Designing a minibinder against an E3 ubiquitin-protein ligase

Target sequence, an E3 ubiquitin-protein ligase or one domain of it: MGNAEECPVCLDLIKNKKTLRCHHSFCSKCIDSVFRLKPACPICNTFHGVYRGTQPEGSMAVTRSHQSLPGYEHCGSIVIDYVFASGVQGEEHPNPGKQYRGTARTAYLPDCPEGEKVLKLLKKAFNQRLIFTIGQSATTGLNNVITWNDIHHKTSMKGGPQCFGYPDPGYLTRVQEELRLKGITEDL

Starting binder sequence: MTYEEAKEIVDNFGEYYVKHGIEALKEVLAIIRKLAEANPDQKEEYEDLLVRLDQDIQQIKKFQ

Folding the sequences together gives this model.
Amino acid sequence: MGNAEECPVCLDLIKNKKTLRCHHSFCSKCIDSVFRLKPACPICNTFHGVYRGTQPEGSMAVTRSHQSLPGYEHCGSIVIDYVFASGVQGEEHPNPGKQYRGTARTAYLPDCPEGEKVLKLLKKAFNQRLIFTIGQSATTGLNNVITWNDIHHKTSMKGGPQCFGYPDPGYLTRVQEELRLKGITEDL
Amino acid sequence: MTYEEAKEIVDNFGEYYVKHGIEALKEVLAIIRKLAEANPDQKEEYEDLLVRLDQDIQQIKKFQ
Repeated sequence: MGNAEECPVCLDLIKNKKTLRCHHSFCSKCIDSVFRLKPACPICNTFHGVYRGTQPEGSMAVTRSHQSLPGYEHCGSIVIDYVFASGVQGEEHPNPGKQYRGTARTAYLPDCPEGEKVLKLLKKAFNQRLIFTIGQSATTGLNNVITWNDIHHKTSMKGGPQCFGYPDPGYLTRVQEELRLKGITEDL
Repeated sequence: MTYEEAKEIVDNFGEYYVKHGIEALKEVLAIIRKLAEANPDQKEEYEDLLVRLDQDIQQIKKFQ
């Protein structure tokens, strides 16, 4: 293609060029119309949408404490409080119309640069409904319960990895990879 | 087992898990379920403990 690029959607010269991560270019209005139908490049099918989960409506409150976590004794801690009221499942959930019980959970990060990075990524994941889901536990026999998704949290301040606590020197790296697999990075 | 004893186990999930293992956690969950059925005036409190304990057990399973 020469300097006068044609839009693959409308077959005219590109107007208000938009270039996707996959390096294909379109008129901005043309690709916006395509994305309203399917959030993928019409040439290569690379996904360009926002990955969303089935987490119910809830809140994520963040506070800070001067108490340090084992392995991070030179900084305080970030305290995350997730709260969900009881509600009724929608069509995106396993049993639409069935009730689920609300819950509240607390998680901890070190108040340091890498901890702040993870906090920002967790906020994005929460807004994309990826932190929790509603499910059925074959292991426990509970149905219609709010449960952790595939993004692991430290729910204890201490006791090491087996207790989902600190110290755990690899945790911040591992949780960033879990978030990346869900499409959550700083570049998004 | 009393509500206070059950709550102590759930509040200290990690210590209990390390000391007693996953099968003991499943036994605690079964006991709490029976207590919820047997104590309808405290059913809401026991069911909260069930959900919290299930969340922790599921995180163990998914973390593997």

All structures and binding outcomes here are computed predictions, with no experimental affinity measurements behind them.

Round 1. After p.Gln59Phe, the binder is predicted to show a large loss in affinity relative to the parent sequence, meaning the best design so far, here the starting one. Gln59, on the binder's fourth helix, rests against the target's Trp148, His152 and Phe164 and forms a hydrogen bond with the backbone of His153. Phenylalanine could suit these aromatic neighbours, but it has no polar group to make that bond. The variant has no reliable bound position, so its contacts cannot be read. The missing hydrogen bond may matter in this sequence context, and the substitution is dropped.

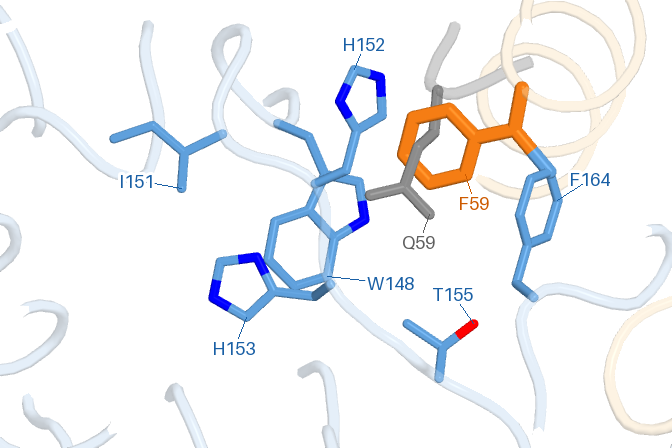
The binder's p.Gln59Phe near the target's Trp148, His152, His153 and Phe164, with the old side chain in gray, the new one in orange and target residues in blue. Throughout, dashed lines are the polar contacts of just the one model drawn; a bond that most other predictions lack is treated as absent in the text.

Round 2. The predicted affinity of the p.Glu44Tyr/p.Gln59Leu variant, set against the parent sequence, comes out far behind. The binder's Glu44, also on the fourth helix, only grazes the target's Arg101, and tyrosine removes a negative charge near that arginine. Leucine at position 59, like phenylalanine, cannot form a side-chain hydrogen bond to the target's His153 backbone. Again no dependable complex emerges. The loss cannot be assigned to either substitution alone, and neither is kept.

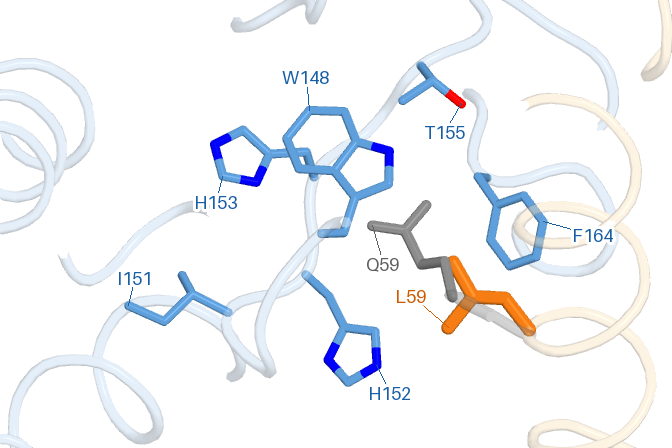
The binder's p.Gln59Leu near the target's Trp148, His152, His153 and Phe164.

Round 3. For the p.Val51Lys variant, binding to the target is predicted to deteriorate sharply. Val51, on the binder's fourth helix, makes light contact with the target's Arg101, Thr103, Val145 and Ile146. The lysine variant cannot be placed on the target with any certainty. A plausible inference is that this partly nonpolar patch tolerates a charged side chain poorly, and a positive one would also face repulsion from Arg101. Valine stays.

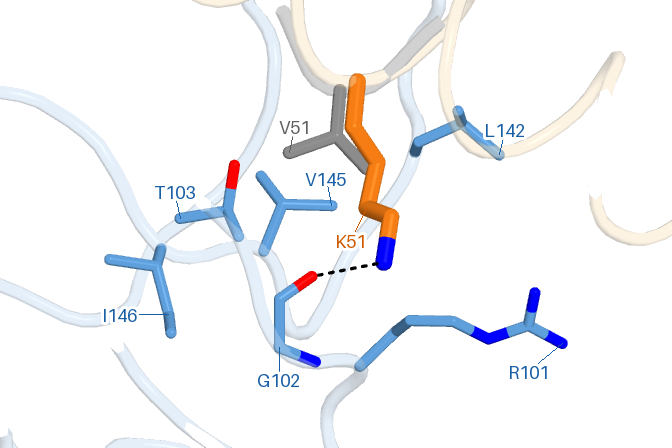
The binder's p.Val51Lys near the target's Arg101, Thr103, Val145 and Ile146.

Round 4. As a result of p.Phe13Tyr/p.Val51Asp, predicted affinity decreases greatly. Phe13, on the binder's second helix, lies against the target's Phe164, and tyrosine adds a hydroxyl to that nonpolar contact. Aspartate gives position 51 the opposite charge to the lysine just tried, yet this variant also lacks a well-defined binding mode. That fits the idea that charge of either sign is costly beside the target's Val145 and Ile146, although the tyrosine could be responsible too. Both substitutions are discarded.

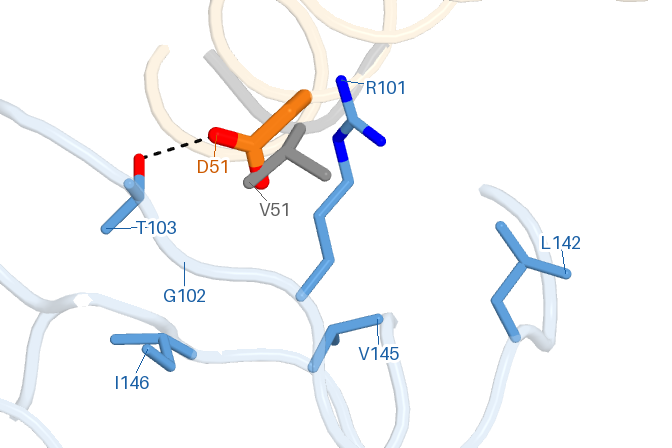
The binder's p.Val51Asp near the target's Arg101, Thr103, Val145 and Ile146.

Round 5. The short version for p.Arg33Glu: likely worse binding, by the prediction. From the binder's third helix, Arg33 forms a hydrogen bond with the backbone of the target's Thr140. Arginine is a long hydrogen-bond donor, well suited to reaching a backbone carbonyl, whereas glutamate is shorter and normally only accepts such bonds. Loss of this link may explain the decline, but the variant's placement is too uncertain to confirm it. Arginine is retained.

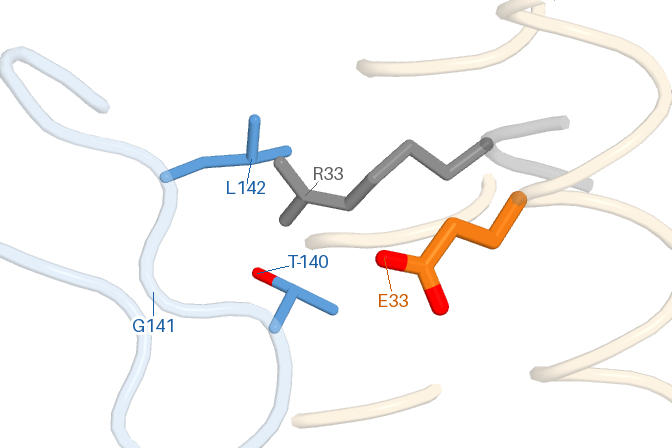
The binder's p.Arg33Glu near the target's Thr140, Gly141 and Leu142.

Round 6. With p.Glu47Leu, the binder may well bind the target more avidly, according to the prediction. Glu47, on the binder's fourth helix, both lies against the target's Arg101 and forms a salt bridge with it. Leucine gives up the salt bridge and keeps the close contact. Arginine has a hydrocarbon stem as well as a charged tip, so leucine may be the better partner for that stem, while nearby acidic binder residues can serve the tip. An exposed salt bridge is not always worth preserving. This variant becomes the parent sequence.

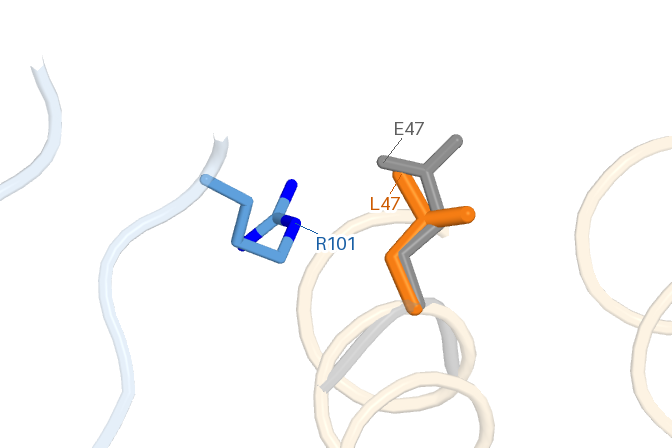
The binder's p.Glu47Leu beside the target's Arg101.

Round 7. After p.Glu44Asp/p.Val51Ile, the binder is expected to show a gain in affinity over the parent sequence. In the current parent, the binder's Glu44 forms a salt bridge with the target's Arg101. The shorter Asp44 keeps that bridge, sits snugly against the arginine and adds a backbone hydrogen bond to it. At binder position 51, isoleucine turns valine's glancing contact with Arg101 into a firm one while remaining nonpolar. Both changes appear to enclose the same target side chain more fully, and their contributions cannot be separated. Both are carried forward.

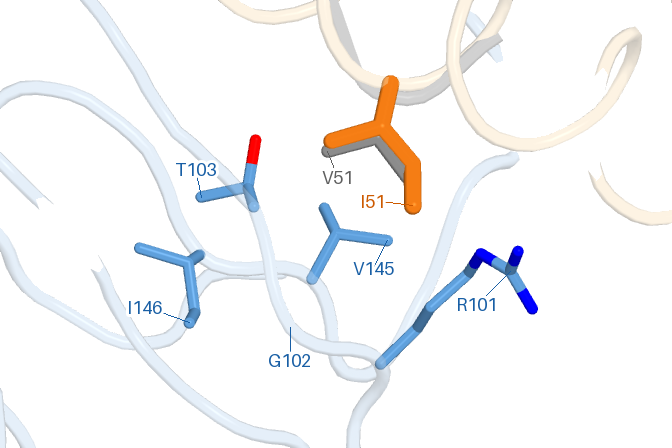
The binder's p.Val51Ile near the target's Arg101, Thr103, Val145 and Ile146.

Round 8. The computed affinity of the p.Asp56Glu variant, set against the parent sequence, comes out a long way behind. Asp56, on the binder's fourth helix, forms a salt bridge with the target's Arg105. Glutamate preserves it and reaches further, touching the target's Thr155 and forming a hydrogen bond with it. Elsewhere, the binder's Asp54 gains a hydrogen bond to the target's Ser137, Lys62 gains a salt bridge with the target's Asp150, and Ile57 shifts from the target's Thr140 to Thr139. These contacts do not explain the loss, and they show that a richer-looking interface need not be predicted to bind better. Aspartate stays.

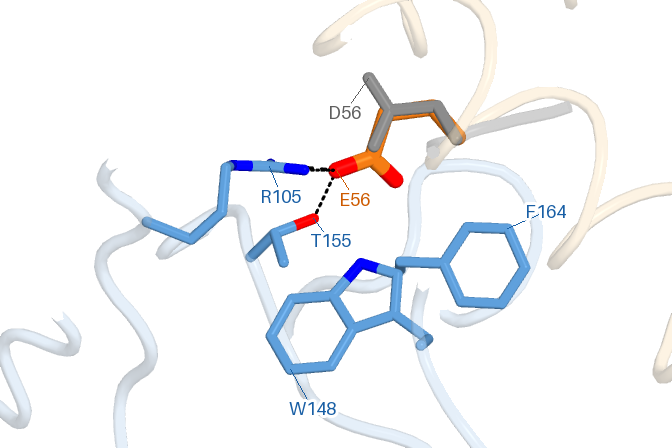
The binder's p.Asp56Glu near the target's Arg105, Trp148, Thr155 and Phe164.

Round 9. For the p.Leu50Ala/p.Gln59Phe variant, predicted binding to the target deteriorates severely. Leu50, on the binder's fourth helix, leans on the target's Leu142, whereas the small alanine makes no stable target contact. The binder's Phe59 meets the target's Trp148 and Phe164 but loses glutamine's contact with His152 and its hydrogen bond to the His153 backbone. The binder's Asp44, Gln55 and Ile57 also loosen against the target's Arg101, Arg105 and Thr140, respectively. New contacts appear with the target's Ser137 and Asp150, but seemingly do not compensate. Neither substitution is isolated here, and the pair is set aside.

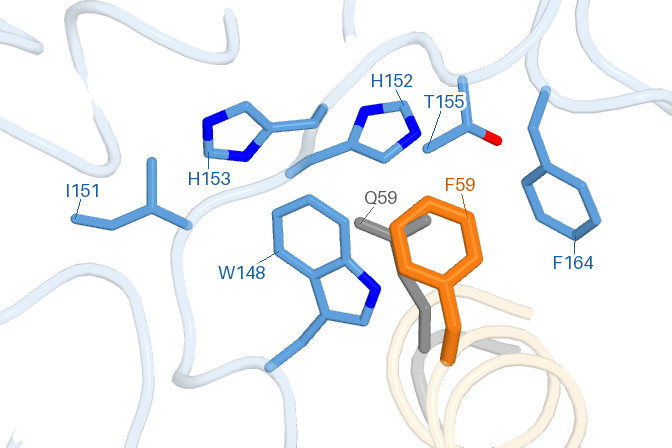
The binder's p.Gln59Phe near the target's Trp148, His152, His153 and Phe164.

Round 10. As a result of p.Leu50Ala/p.Lys61Ile, computed affinity increases. The binder's Ala50 only brushes the target's Leu142, while the binder's Arg33 now settles against that leucine, perhaps using the space freed. Lys61, late in the binder's fourth helix, touches the target's Thr139 and forms a hydrogen bond with it. Isoleucine keeps the contact without the bond, and its nonpolar surface may suit the threonine's methyl group. The binder's Asp54 no longer presses against the target's Thr140. Credit belongs to the pair, but alanine at position 50 is evidently tolerable in this combination. Both substitutions enter the parent sequence.

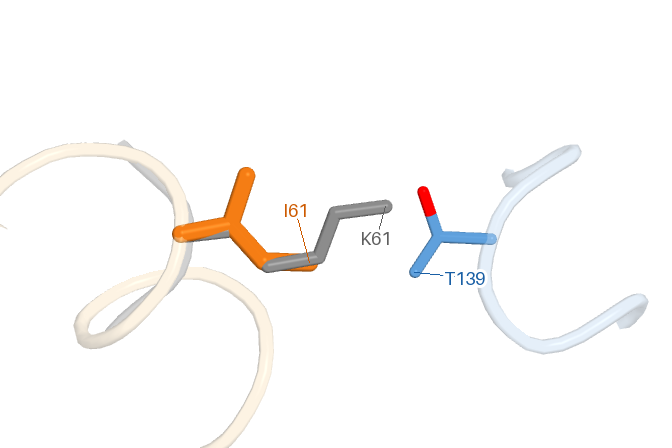
The binder's p.Lys61Ile beside the target's Thr139.

Round 11. The short version for p.Phe13Tyr/p.Asp54His: likely much worse binding, as modelled. The binder's Phe13 now contacts the target's Cys163 as well as Phe164, and tyrosine again brings a hydroxyl to this nonpolar spot. Asp54, in the middle of the binder's fourth helix, forms a hydrogen bond with the target's Thr140 and lies against Leu142. Histidine replaces its compact carboxylate with a bulkier, largely neutral ring. No trustworthy bound arrangement is found, and this round alone cannot say which substitution is responsible. The parent sequence is unchanged.

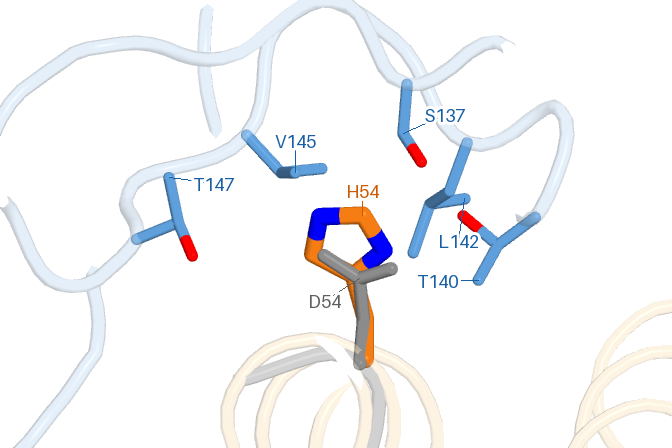
The binder's p.Asp54His near the target's Ser137, Thr140 and Leu142, with the variant laid onto the earlier design's pose.

Round 12. With p.Gly14Ile/p.Arg52Tyr, the binder is predicted to bind the target far less avidly. On the binder's second helix, Ile14 makes firm contact with the target's Cys163, which glycine only skims. On the fourth helix, Tyr52 lies against the target's Arg105, but the backbone hydrogen bond between Arg52 and that residue is gone. The binder's Val18 loses contact with the target's Gln162, while Asp54 and Gln58 gain hydrogen bonds to the target's Ser137 and Thr139, respectively. The added bulk may shift the helices unfavorably, though the contacts give no clear account of so large a loss. Neither substitution is kept.

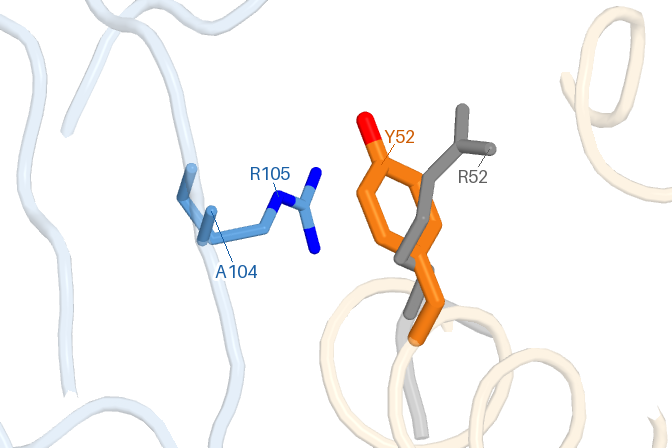
The binder's p.Arg52Tyr near the target's Ala104 and Arg105.

Round 13. After p.Asp54His, the binder is expected to show a large loss in affinity relative to the parent sequence. As in round 11, the variant finds no convincing position on the target. Because the parent is the same and the binder's Phe13 is untouched, histidine is enough to cause such a loss, and round 11 says little about tyrosine. The target's loop around Ser137 and Thr140 offers hydroxyl groups that probably favor a small, strong hydrogen-bond acceptor. Aspartate is retained.

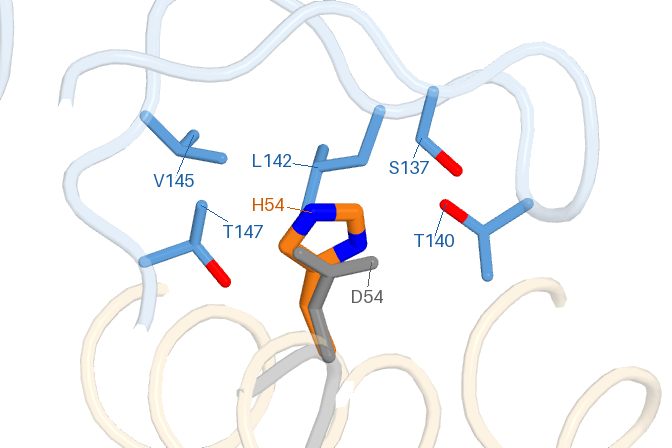
The binder's p.Asp54His near the target's Ser137, Thr140 and Leu142, with the variant laid onto the earlier design's pose.

Round 14. The predicted affinity of the p.Lys62Arg variant, set against the parent sequence, comes out about even. Lys62, near the end of the binder's fourth helix, forms a hydrogen bond with the backbone of the target's Trp148. Arginine keeps this bond and also reaches the backbone of Asn149. Either long, positive donor seems adequate, and the extra bond may merely replace one made with water. The parent sequence keeps lysine.

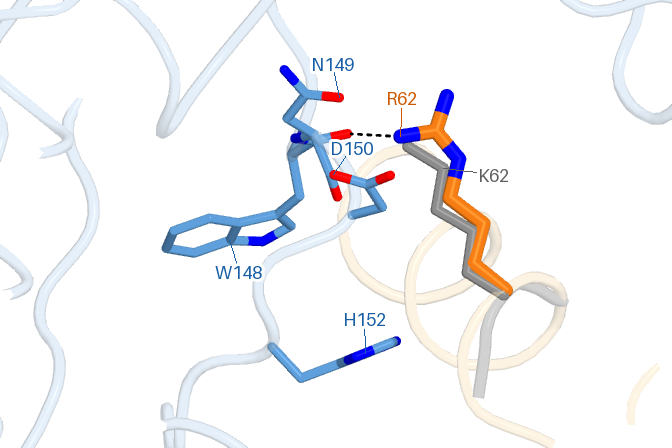
The binder's p.Lys62Arg near the target's Trp148, Asn149, Asp150 and His152.

Round 15. For the p.Glu15Tyr/p.Asp54Ile variant, modelled binding to the target deteriorates greatly. Glu15, on the binder's second helix, has only marginal contact with the target's Cys163. Isoleucine at binder position 54 might suit the target's Leu142, but it cannot reproduce aspartate's hydrogen bond to Thr140. The variant yields no credible complex. This agrees with the histidine result in suggesting a need for aspartate's small polar group, although the tyrosine may contribute. Both substitutions are dropped.

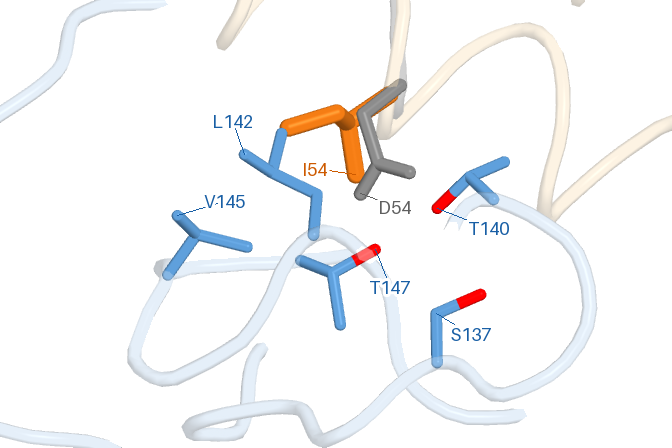
The binder's p.Asp54Ile near the target's Ser137, Thr140 and Leu142, with the variant laid onto the earlier design's pose.

Round 16. As a result of p.Gln58Asp/p.Gln59Phe, predicted affinity increases. On the binder's fourth helix, Gln58 forms a hydrogen bond with the target's Ser137, whereas the shorter Asp58 bonds to the backbone of Ala138 and rests against Thr147. Ser137 now pairs with the binder's Asp54. The binder's Phe59 gives up the bond to the target's His153 backbone but contacts Asp150 and His152 in addition to Trp148 and Phe164. The binder's Leu29 moves from the target's Thr140 to Thr139, joined there by Ile57, while Arg33 and Ile51 lose contact with the target's Leu142 and Val145, respectively. Phenylalanine's effect thus appears to depend on context. This variant differs from that of round 9 by both Asp58 and Ile61, and either or both may help seat the ring. The two substitutions are kept.

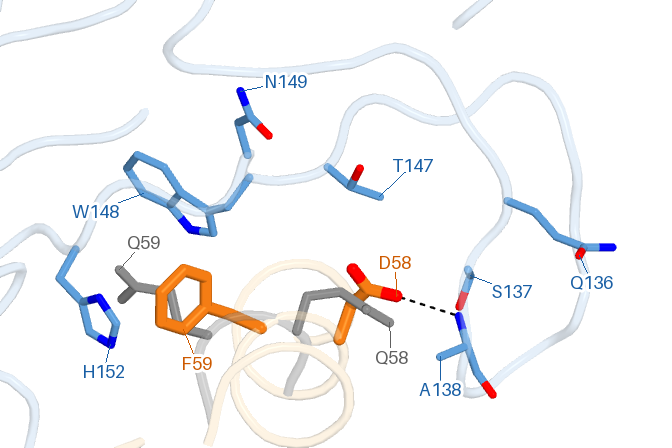
The binder's p.Gln58Asp/p.Gln59Phe near the target's Ser137, Ala138, Thr147, Trp148 and His152.

The round 16 variant is the best design overall. It carries p.Glu44Asp/p.Glu47Leu/p.Leu50Ala/p.Val51Ile/p.Gln58Asp/p.Gln59Phe/p.Lys61Ile and is predicted to bind far better than the starting design, with a confidently modelled interface.

Final binder sequence: MTYEEAKEIVDNFGEYYVKHGIEALKEVLAIIRKLAEANPDQKDEYLDLAIRLDQDIDFIIKFQ

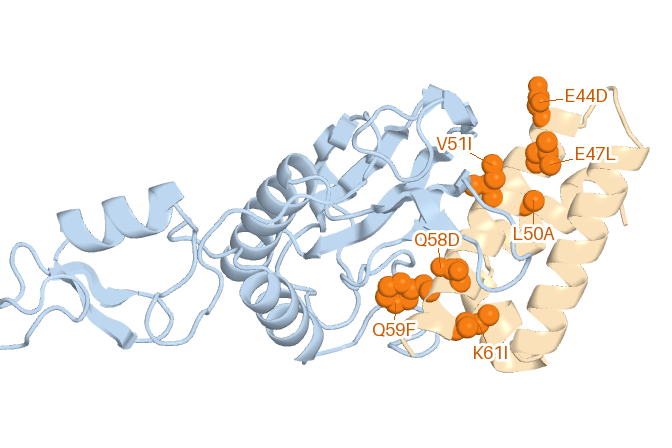
The whole final complex, with the target in pale blue, the binder in pale orange and the side chains that differ from the start as orange spheres.

For this target, the predictions favor an interface carried mainly by the binder's fourth helix. The target's Arg101 is best met by a mixture of acidic side chains, the binder's Asp44 and Asp48, and nonpolar ones, Leu47 and Ile51. The target's Arg105 takes a salt bridge from the binder's Asp56 and contacts from Arg52 and Gln55, the last of which also forms hydrogen bonds with the target's Thr103 and Ile146 backbone.

Along the target's loop from Ser137 to Thr139, the predictions favor short acceptors at binder positions 54 and 58, flanked by the nonpolar Leu29, Ile57 and Ile61. The target's aromatic patch of Trp148, His152 and Phe164 accepts the binder's Phe59, with Phe13 and Ile60 also covering Phe164. Binder position 62 accommodates lysine or arginine, which reach the target's backbone.

The predictions argue against charge at binder position 51, replacing Asp54, lengthening Asp56 and reversing the charge of Arg33, and against adding bulk at positions 14 and 52 together. They favor phenylalanine at position 59 only in the company of Asp58 and Ile61, so that substitution is best judged together with its neighbours.